Client: What surface of the target does the binder cover? The target is an AhpC/TSA family protein from Rubrobacter: MALSPGTLAPFFSTIASGSGRRVSLRSCAGRPLVLVFHGRENAEVVQRVNRALRERYPRAEELTVASVIDLSFVPPLYWGVASMELDRAFRQAAAELPDGVDPKDYVVILPDWTGSTTRKYRARGARHEAVSVVVDADSTVLGTVEGDDPAEPILAALEGRSGGR
The starting nanobody is: QVQLVESGGGLVQAGGSLRLSCAASGFTISDRNVWWYRQAPGKEREWVAAIIVSLGVTWYADSVKGRFTISRDNAKNTVYLQMNSLKPEDTAVYYCNVAKSMFDLNGRNYWGQGTQVTVSA

A model of the two together, with the target as the first chain:
Amino acid sequence: MALSPGTLAPFFSTIASGSGRRVSLRSCAGRPLVLVFHGRENAEVVQRVNRALRERYPRAEELTVASVIDLSFVPPLYWGVASMELDRAFRQAAAELPDGVDPKDYVVILPDWTGSTTRKYRARGARHEAVSVVVDADSTVLGTVEGDDPAEPILAALEGRSGGR
Amino acid sequence: QVQLVESGGGLVQAGGSLRLSCAASGFTISDRNVWWYRQAPGKEREWVAAIIVSLGVTWYADSVKGRFTISRDNAKNTVYLQMNSLKPEDTAVYYCNVAKSMFDLNGRNYWGQGTQVTVSA
């Protein structure tokens, strides 16, 4: 039961891994937002989406791309260990960025400790196959894309190429 | 040559027990995170138990908590899943997954070929 296009995206507010930056629906307003929901096993989808989308939207000011990783399987006692592993993932991705860019704007990893954000976005299937939610600059859902190779459908949703019918 | 081999599956009556093994060769399991998953026909794969081997830290899915226990034997380079009080709904192919980190963020993990567990009523 995906989110209906044309509805306001659900609220979220999360401390991004590595950077410590608070990222929320409100802080993302003013530019399009792509949320890639995924689990432990399919995290590489984020790199594919980022690469393909940054070919079309090379600057962070044009588009926010964020991964939301479902961590509801991690007991709270061990969230510290999980955080250290995500901080390392941030640093590894940041090291691949060109000189002169601020990594916090290009590598956005949003831990979903309770699964609450994943559930609100109707993306519980993301544990096995990614669910990408495309949101416009006014925080309105443009569409949902399922699959681990979602870049072209995401671009179509961003550009309004789905035909309107 | 890196290899994971699951064993210990079979047919067992409801209420019975089985112990699955995940034996590693070509790398040392003691510094890894090990996950047990299962997949029944026509259903999505689901995790059931996990261990950070170096720390001895374990946790379980609600559906198996109190019935399944994950353990390690570093001398044998092996992780075990002890399954007690088995139910027909535990029928599945069981897989172990081994990775360097709690997350498979770089796609650098290993899967075994699986072992069938069948629980008869």
């Amino acid at each position: 039961m995906a989110l209906s296009p044309g509805t306001l995206a659900p609220f979220f507010s999360t401390i991004a891994s590595g950077s410590g930056r608070r990222v929320s629906l409100r802080s993302c307003a003013g530019r399009p937002l792509v949320l890639v929901f995924h689990g432990r096993e399919n995290a590489e989808v984020v790199q594919r989406v980022n690469r393909a989308l940054r070919e079309r939207y090379p600057r962070a000011e044009e588009l926010t791309v964020a991964s939301v990783i479902d961590l509801s399987f991690v007991p709270p006692l061990y969230w510290g260990v999980a955080s250290m592993e995500l901080d390392r993932a941030f640093r590894q991705a940041a090291a691949e960025l060109p000189d002169g860019v601020d990594p916090k704007d290009y590598v956005v990893i949003l831990p979903d400790w309770t699964g609450s954000t994943t559930r609100k976005y109707r993306a519980r299937g993301a544990r096995h196959e990614a669910v990408s939610v495309v949101v416009d600059a006014d925080s309105t859902v443009l569409g949902t894309v399922e699959g681990d190779d979602p870049a072209e459908p995401i671009l179509a949703a961003l550009e309004g190429r789905s035909g309107g019918r | 040559q890196v290899q994971l081999v699951e064993s210990g599956g079979g047919l067992v009556q409801a209420g019975g027990s089985l112990r699955l093994s995940c034996a590693a060769s070509g790398f040392t399991i003691s510094d890894r995170n090990v996950w047990w998953y299962r997949q029944a026909p026509g259903k999505e794969r689901e995790w059931v138990a996990a261990i950070i081997v170096s720390l001895g830290v374990t946790w379980y899915a609600d559906s198996v908590k109190g019935r399944f226990t994950i353990s390690r034997d570093n001398a044998k380079n092996t992780v075990y899943l002890q399954m007690n009080s088995l139910k027909p709904e535990d029928t599945a192919v069981y897989y172990c997954n081994v990775a360097k980190s709690m997350f498979d963020l770089n796609g650098r993990n290993y899967w075994g070929q699986g072992t069938q567990v069948t629980v008869s009523a």

Consultant: It covers a patch of helices and loops, with the target's charged R40 and E41 on one side and its hydrophobic F73, P75 and Y78 on another. The binder's CDR3 lies against a helical stretch around the target's A82, E85 and L86. Numbering is sequential along each chain, with no antibody scheme. All structures and binding effects here are computed, not measured.

Client: Does R to Y at position 32 make the association less stable?

Consultant: No, it is predicted to become more stable. Neither side chain at this CDR1 position holds a steady contact with the target, so contacts don't explain the gain. This candidate becomes the parent sequence.

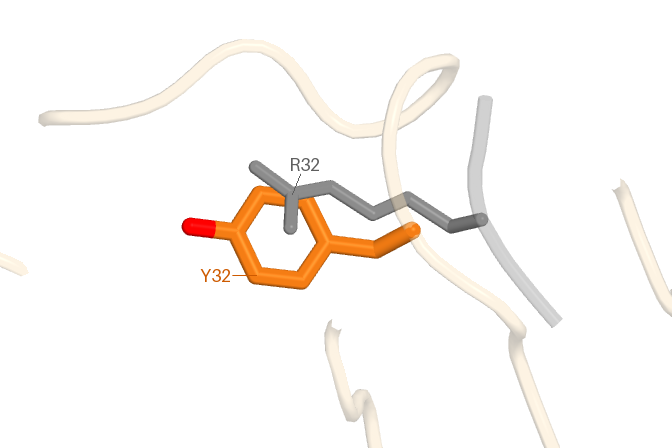
R to Y at position 32, with the old side chain gray and the new one orange; target residues, blue in close-ups, are too distant to appear. Only one of the repeated predictions is pictured each time, with dashes for its possible hydrogen bonds; the discussion ignores those that don't recur across predictions.

Client: How does N to P at position 97 affect the bound state?

Consultant: It is predicted to be greatly destabilised. The binder's N97, in CDR3, hydrogen-bonds to the target's R40, and with proline no reliable pose emerges. Proline lacks a polar side chain and restricts the backbone, and either could matter. The parent sequence stands.

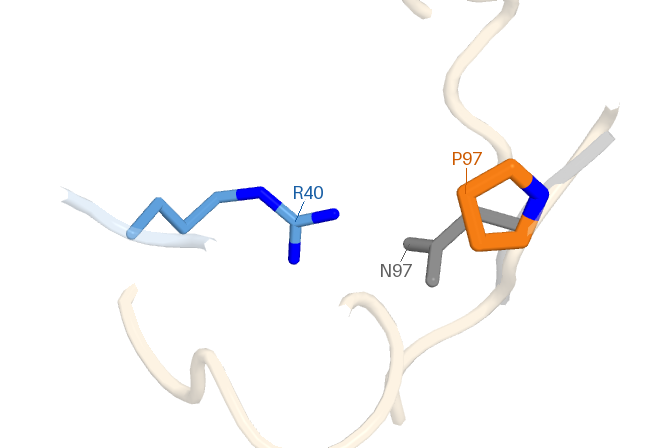
N to P at position 97, overlaid on the parent pose, with the target's R40.

Client: Does S to E at position 54 give a stronger or weaker binder?

Consultant: Neither; predicted binding is equivalent. The CDR2 serine only grazes the target's E85, and glutamate puts a like charge nearby. The binder's W111 gains contact with the target's E41, perhaps offsetting some repulsion. Serine stays.

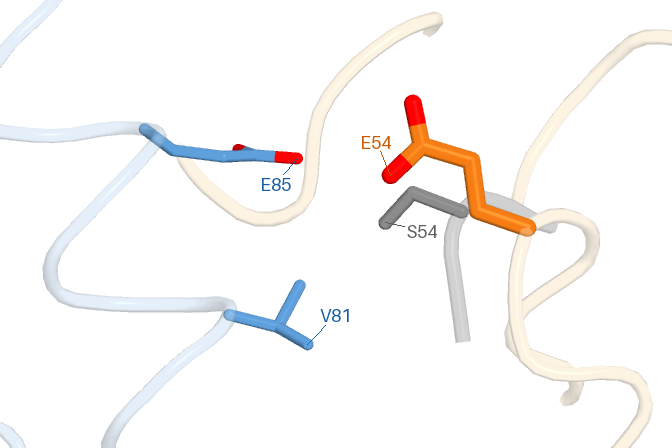
S to E at position 54, with the target's V81 and E85.

Client: Would a candidate with W to V at position 59 outcompete the parent sequence?

Consultant: No, it is predicted to lose badly. This CDR2 tryptophan spreads over the target's F73, V74, P75 and Y78, while the valine version has no dependable placement. Valine is probably too small to cover that hydrophobic loop, so tryptophan remains.

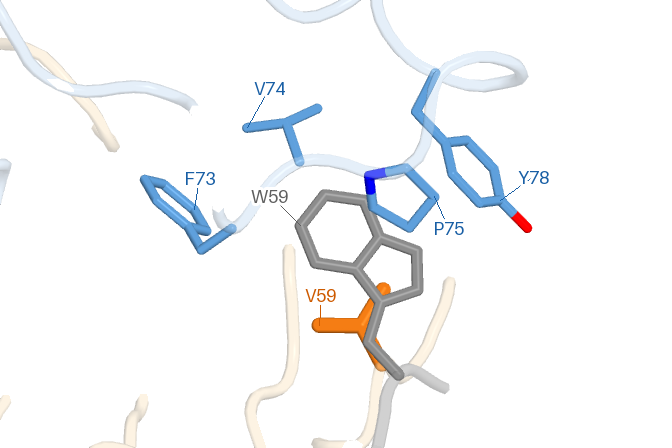
W to V at position 59, with the target's F73, V74, P75 and Y78.

Client: Do V to Y at position 57 and D to S at position 104 make the association less stable?

Consultant: No, predicted stability is about the same. Either residue at CDR2 position 57 rests on the target's Y78, and CDR3 position 104 stays in light contact around the target's A43. The binder's N106 newly meets the target's Q92, and its N109 hydrogen-bonds to the target's E41 backbone, without net benefit. Neither edit is kept.

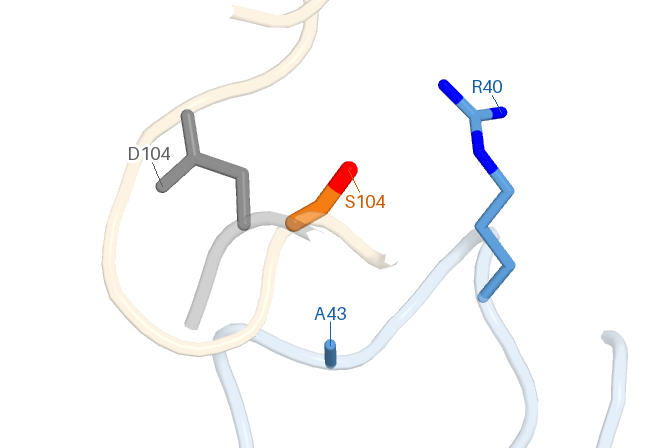
D to S at position 104, with the target's R40 and A43.

Client: What do N to Y at position 97 and L to K at position 105 do to the bound state?

Consultant: They sharply destabilise it in the prediction, leaving no credible pose. The binder gives up the asparagine that bonds to the target's R40, and puts a charge where its CDR3 leucine lay against the target's nonpolar A43 and A89. Either could be responsible, and both are dropped.

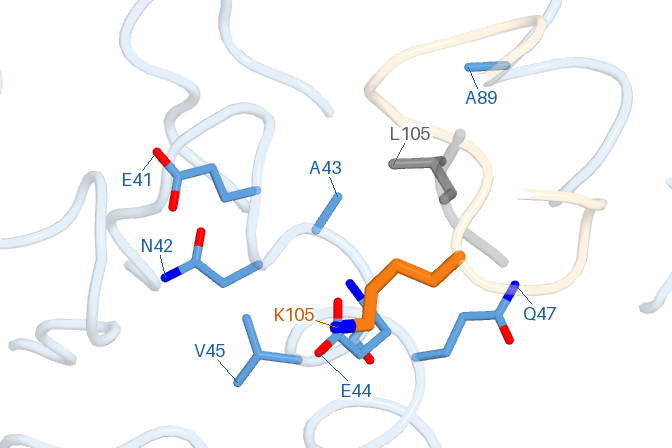
L to K at position 105, overlaid on the parent pose, with target residues including A43 and A89.

Client: Is binding stronger or weaker with V to A at position 53 and L to I at position 55?

Consultant: Neither; it is expected to be equivalent. In CDR2, position 53 has no lasting target contact either way. Leucine at 55 touches the target's Y78 and V81, and isoleucine only V81, suggesting that the Y78 contact is dispensable here. The parent sequence is unchanged.

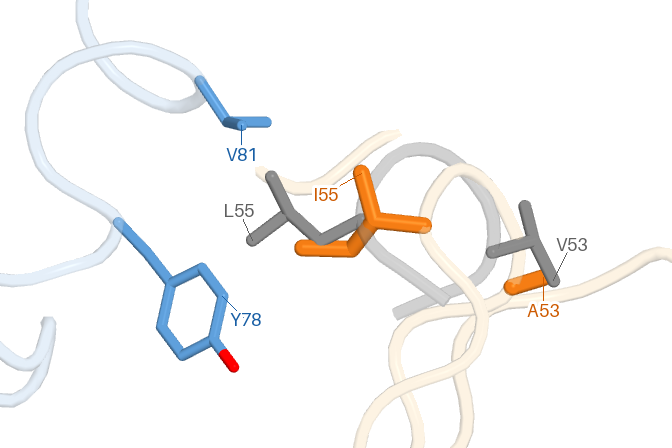
L to I at position 55 and V to A at position 53, with the target's Y78 and V81.

Client: Would L to A at position 55 outcompete the parent sequence?

Consultant: Yes, the prediction says it plausibly would. Alanine also keeps the target's V81 and gives up Y78. The binder's W59 trades the target's F73 and P75 for V81, its W47 picks up P75, and its F103 reaches R40. A side chain smaller than leucine or isoleucine may let these aromatics settle better. The edit joins the parent sequence.

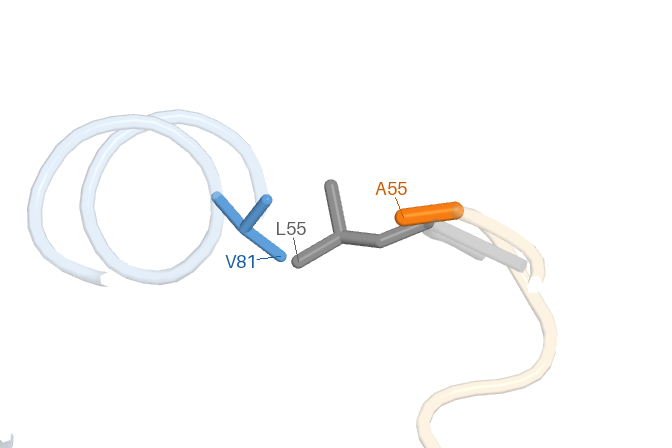
L to A at position 55, with the earlier binder overlaid on the new pose and the target's V81.

Client: Does M to R at position 102 make the association less stable?

Consultant: Yes, far less stable by prediction. This CDR3 methionine lies against the target's A82 and E85, with backbone hydrogen bonds to R40 and E85. Arginine yields no trustworthy pose; although it could pair with glutamate, its charged bulk may not fit so near the target's own arginines. Methionine stays.

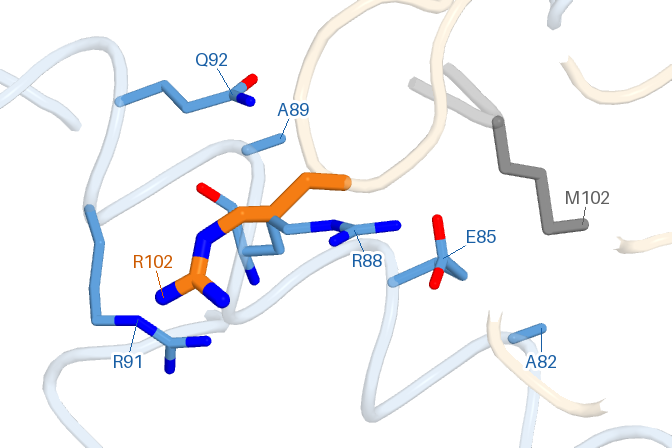
M to R at position 102, overlaid on the parent pose, with target residues including A82, E85 and R88.

Client: How do N to S at position 33 and S to K at position 54 affect the bound state?

Consultant: It is predicted to be heavily destabilised. In the current parent sequence, N33 in CDR1 brushes the target's E85 and S54 hydrogen-bonds to it. Lysine might seem a natural partner for that acid, yet no convincing pose forms. The edits can't be judged separately, and neither is retained.

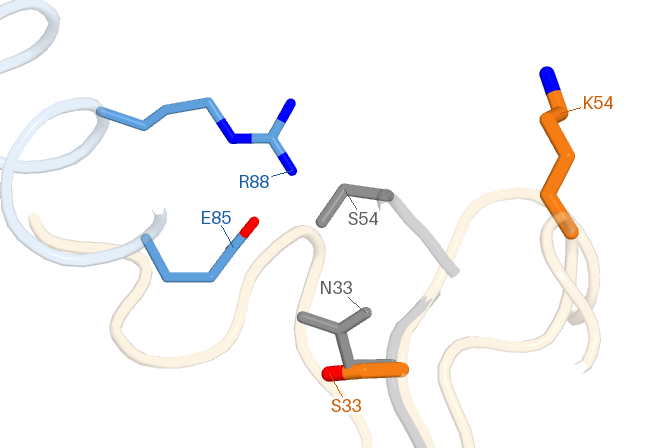
S to K at position 54 and N to S at position 33, overlaid on the parent pose, with the target's E85 and R88.

Client: Do W to L at position 35 and L to Y at position 105 give a stronger or weaker binder?

Consultant: A much stronger one, as modelled. At CDR1 position 35, leucine keeps the target's R40 but releases F73; the binder's M102 now lies against both and leaves A82. At 105, leucine touched the target's A43 and I109, while tyrosine adds H38, V46, S67 and A89 and hydrogen-bonds to S67. Its ring and hydroxyl seem suited to a largely nonpolar pocket with a polar partner, though neither edit can take sole credit. Both enter the parent sequence.

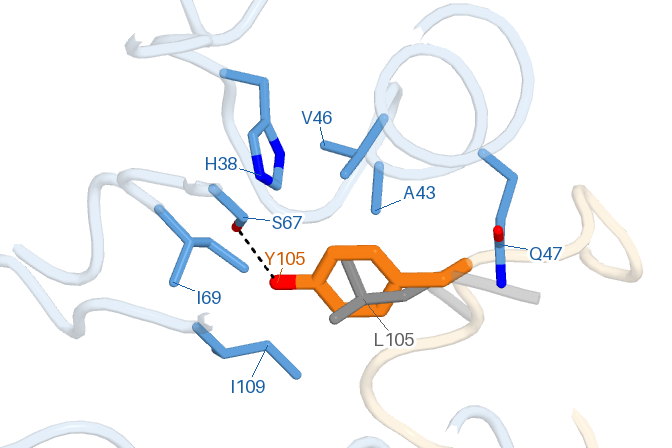
L to Y at position 105, with target residues including H38, A43, V46, S67 and I109.

Client: Would N to Q at both positions 97 and 106 outcompete the parent sequence?

Consultant: No, it is expected to lose by a wide margin. The binder's Q97 still hydrogen-bonds to the target's R40, and CDR3 position 106 still just skims E44, Q47 and E96. The binder's S101 loses its hydrogen bond to the target's Q92, so the longer side chains may shift the loop, but that is a thin explanation for so large a drop. Both asparagines stay.

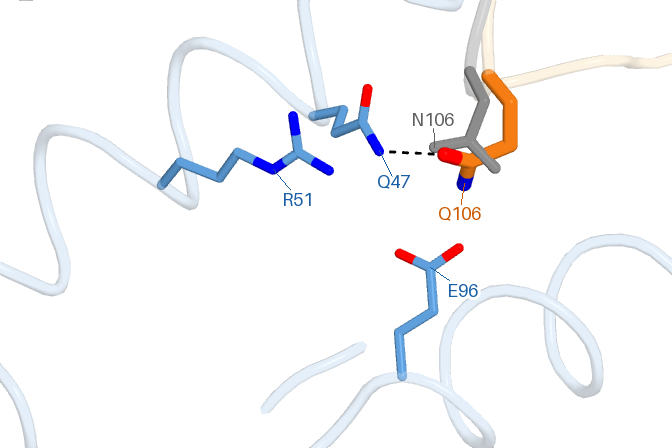
N to Q at position 106, with the target's Q47, R51 and E96.

Client: Does N to R at position 106 make the association less stable?

Consultant: No, computed stability hardly changes. Arginine replaces glancing contacts with packing against the target's Q47 and a salt bridge to E96. The cost of ordering a flexible side chain and displacing water may cancel the benefit. The edit isn't kept.

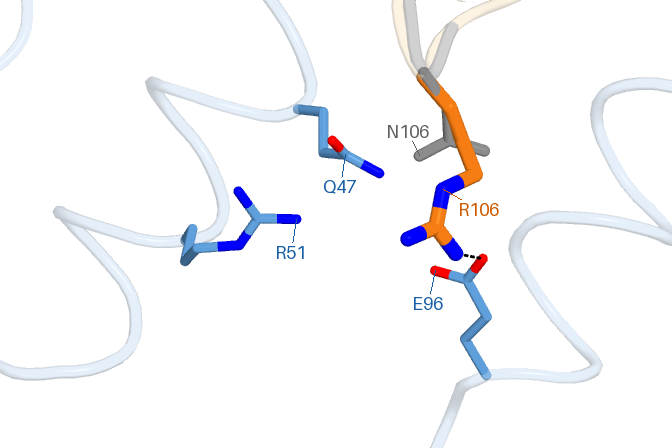
N to R at position 106, with the target's Q47, R51 and E96.

Client: What is the impact of L to I at position 35 and N to I at position 106 on the bound state?

Consultant: Severe destabilisation is predicted, with no reliable pose. Isoleucine branches close to the backbone, which may disturb the binder's packing on the target's R40 at 35, and it puts a hydrophobic group among polar target residues at 106. Either or both could matter. The parent sequence holds.

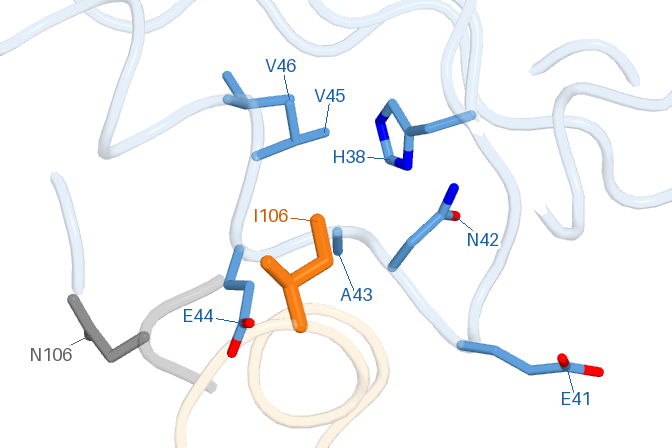
N to I at position 106, overlaid on the parent pose, with target residues including H38, E41 and E44.

Client: Is the candidate with S to T at position 101 and F to G at position 103 stronger or weaker?

Consultant: Much weaker in the prediction, and it binds in a different pose. The binder's F103 nestles among the target's R40, I69, L71, A82, E85 and L86, whereas glycine holds no steady contact. Threonine at 101 loses the bond to the target's Q92 and only grazes D87. The missing ring is the likelier cause, though it isn't isolated. Both edits are discarded.

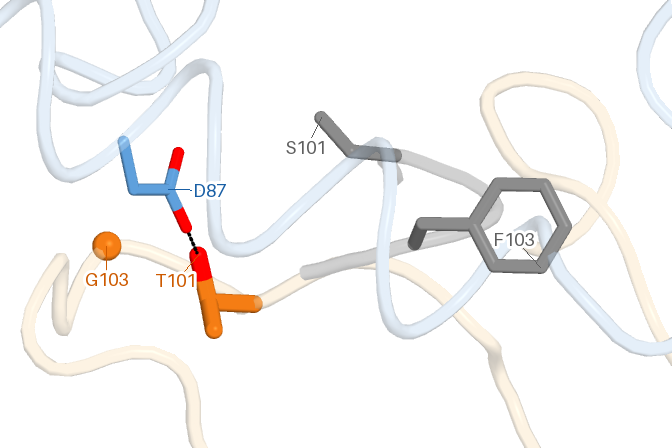
F to G at position 103 and S to T at position 101, with the earlier binder overlaid on the new pose and the target's D87.

Client: Would A to L at position 55 with F to T at position 103 outcompete the parent sequence?

Consultant: No, it is predicted to fall far behind, without a dependable pose. Leucine undoes the earlier favorable edit beside the target's V81, and small, polar threonine probably cannot fill the site around the target's I69, L71 and L86. Neither is carried forward.

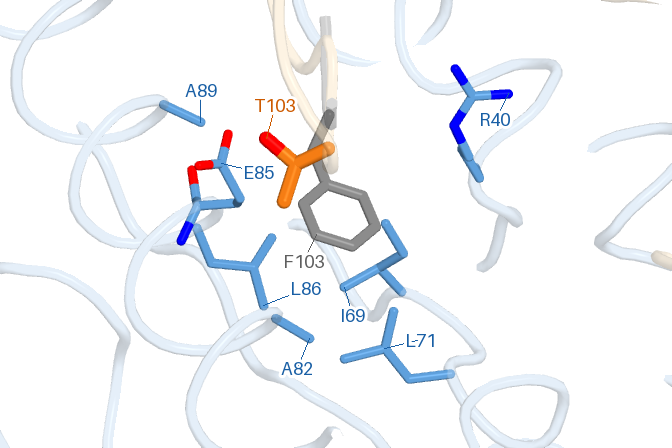
F to T at position 103, overlaid on the parent pose, with target residues including I69, L71 and L86.

Client: Does N to D at position 97 make the association less stable?

Consultant: Yes, it is predicted to become much less stable. Aspartate turns the hydrogen bond with the target's R40 into a salt bridge, but the binder's Y37 and M102 lose their hydrogen bond and packing there, respectively, and its S101 loses the target's Q92. New contacts from the binder's R45 and W47 to the target's H128 and F73 don't compensate. The charge may disrupt the network around R40, so asparagine stays.

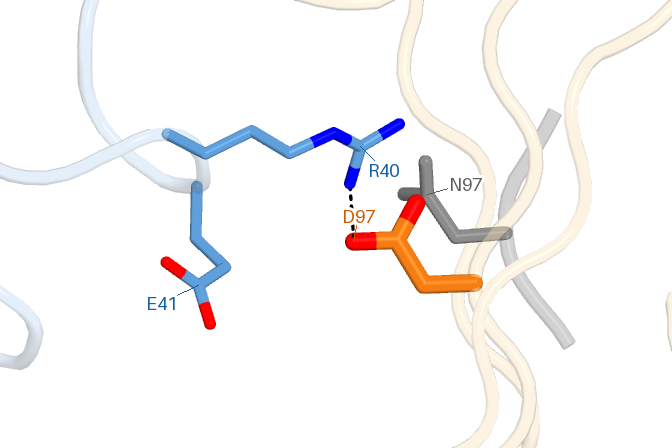
N to D at position 97, with the target's R40 and E41.

Client: Which design is best overall?

Consultant: The one carrying R to Y at position 32, W to L at 35, L to A at 55 and L to Y at 105. It has a confidently modelled interface and is predicted to bind far better than the start: QVQLVESGGGLVQAGGSLRLSCAASGFTISDYNVLWYRQAPGKEREWVAAIIVSAGVTWYADSVKGRFTISRDNAKNTVYLQMNSLKPEDTAVYYCNVAKSMFDYNGRNYWGQGTQVTVSA

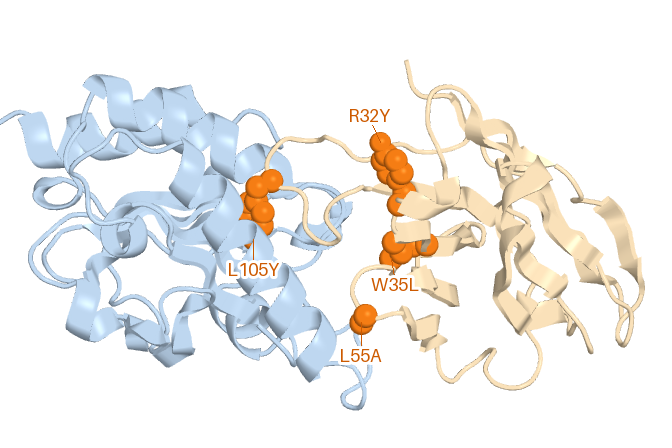
The final complex, with the target pale blue, the binder pale orange and side chains that differ from the start as orange spheres.

Client: What does this target want from a binder?

Consultant: The predictions favor aromatic side chains at three binder positions: W59 against the target's V74 and Y78, F103 among its I69, L71 and L86, and Y105 reaching its S67 and I109, the last supported only together with leucine at 35. Around the target's R40, they favor neutral partners, with the binder's Y37 and N97 hydrogen-bonding and its L35 and M102 packing. They also prefer a small residue at 55 and, for no evident reason, tyrosine at 32.

They argue against shrinking 59 or 103, putting arginine at 102, or replacing N97, since every candidate that does so fares far worse, though some carry a second edit. Nor do they reward salt bridges in themselves: the one from 106 brings no predicted gain, and the one from 97 comes with a large predicted loss.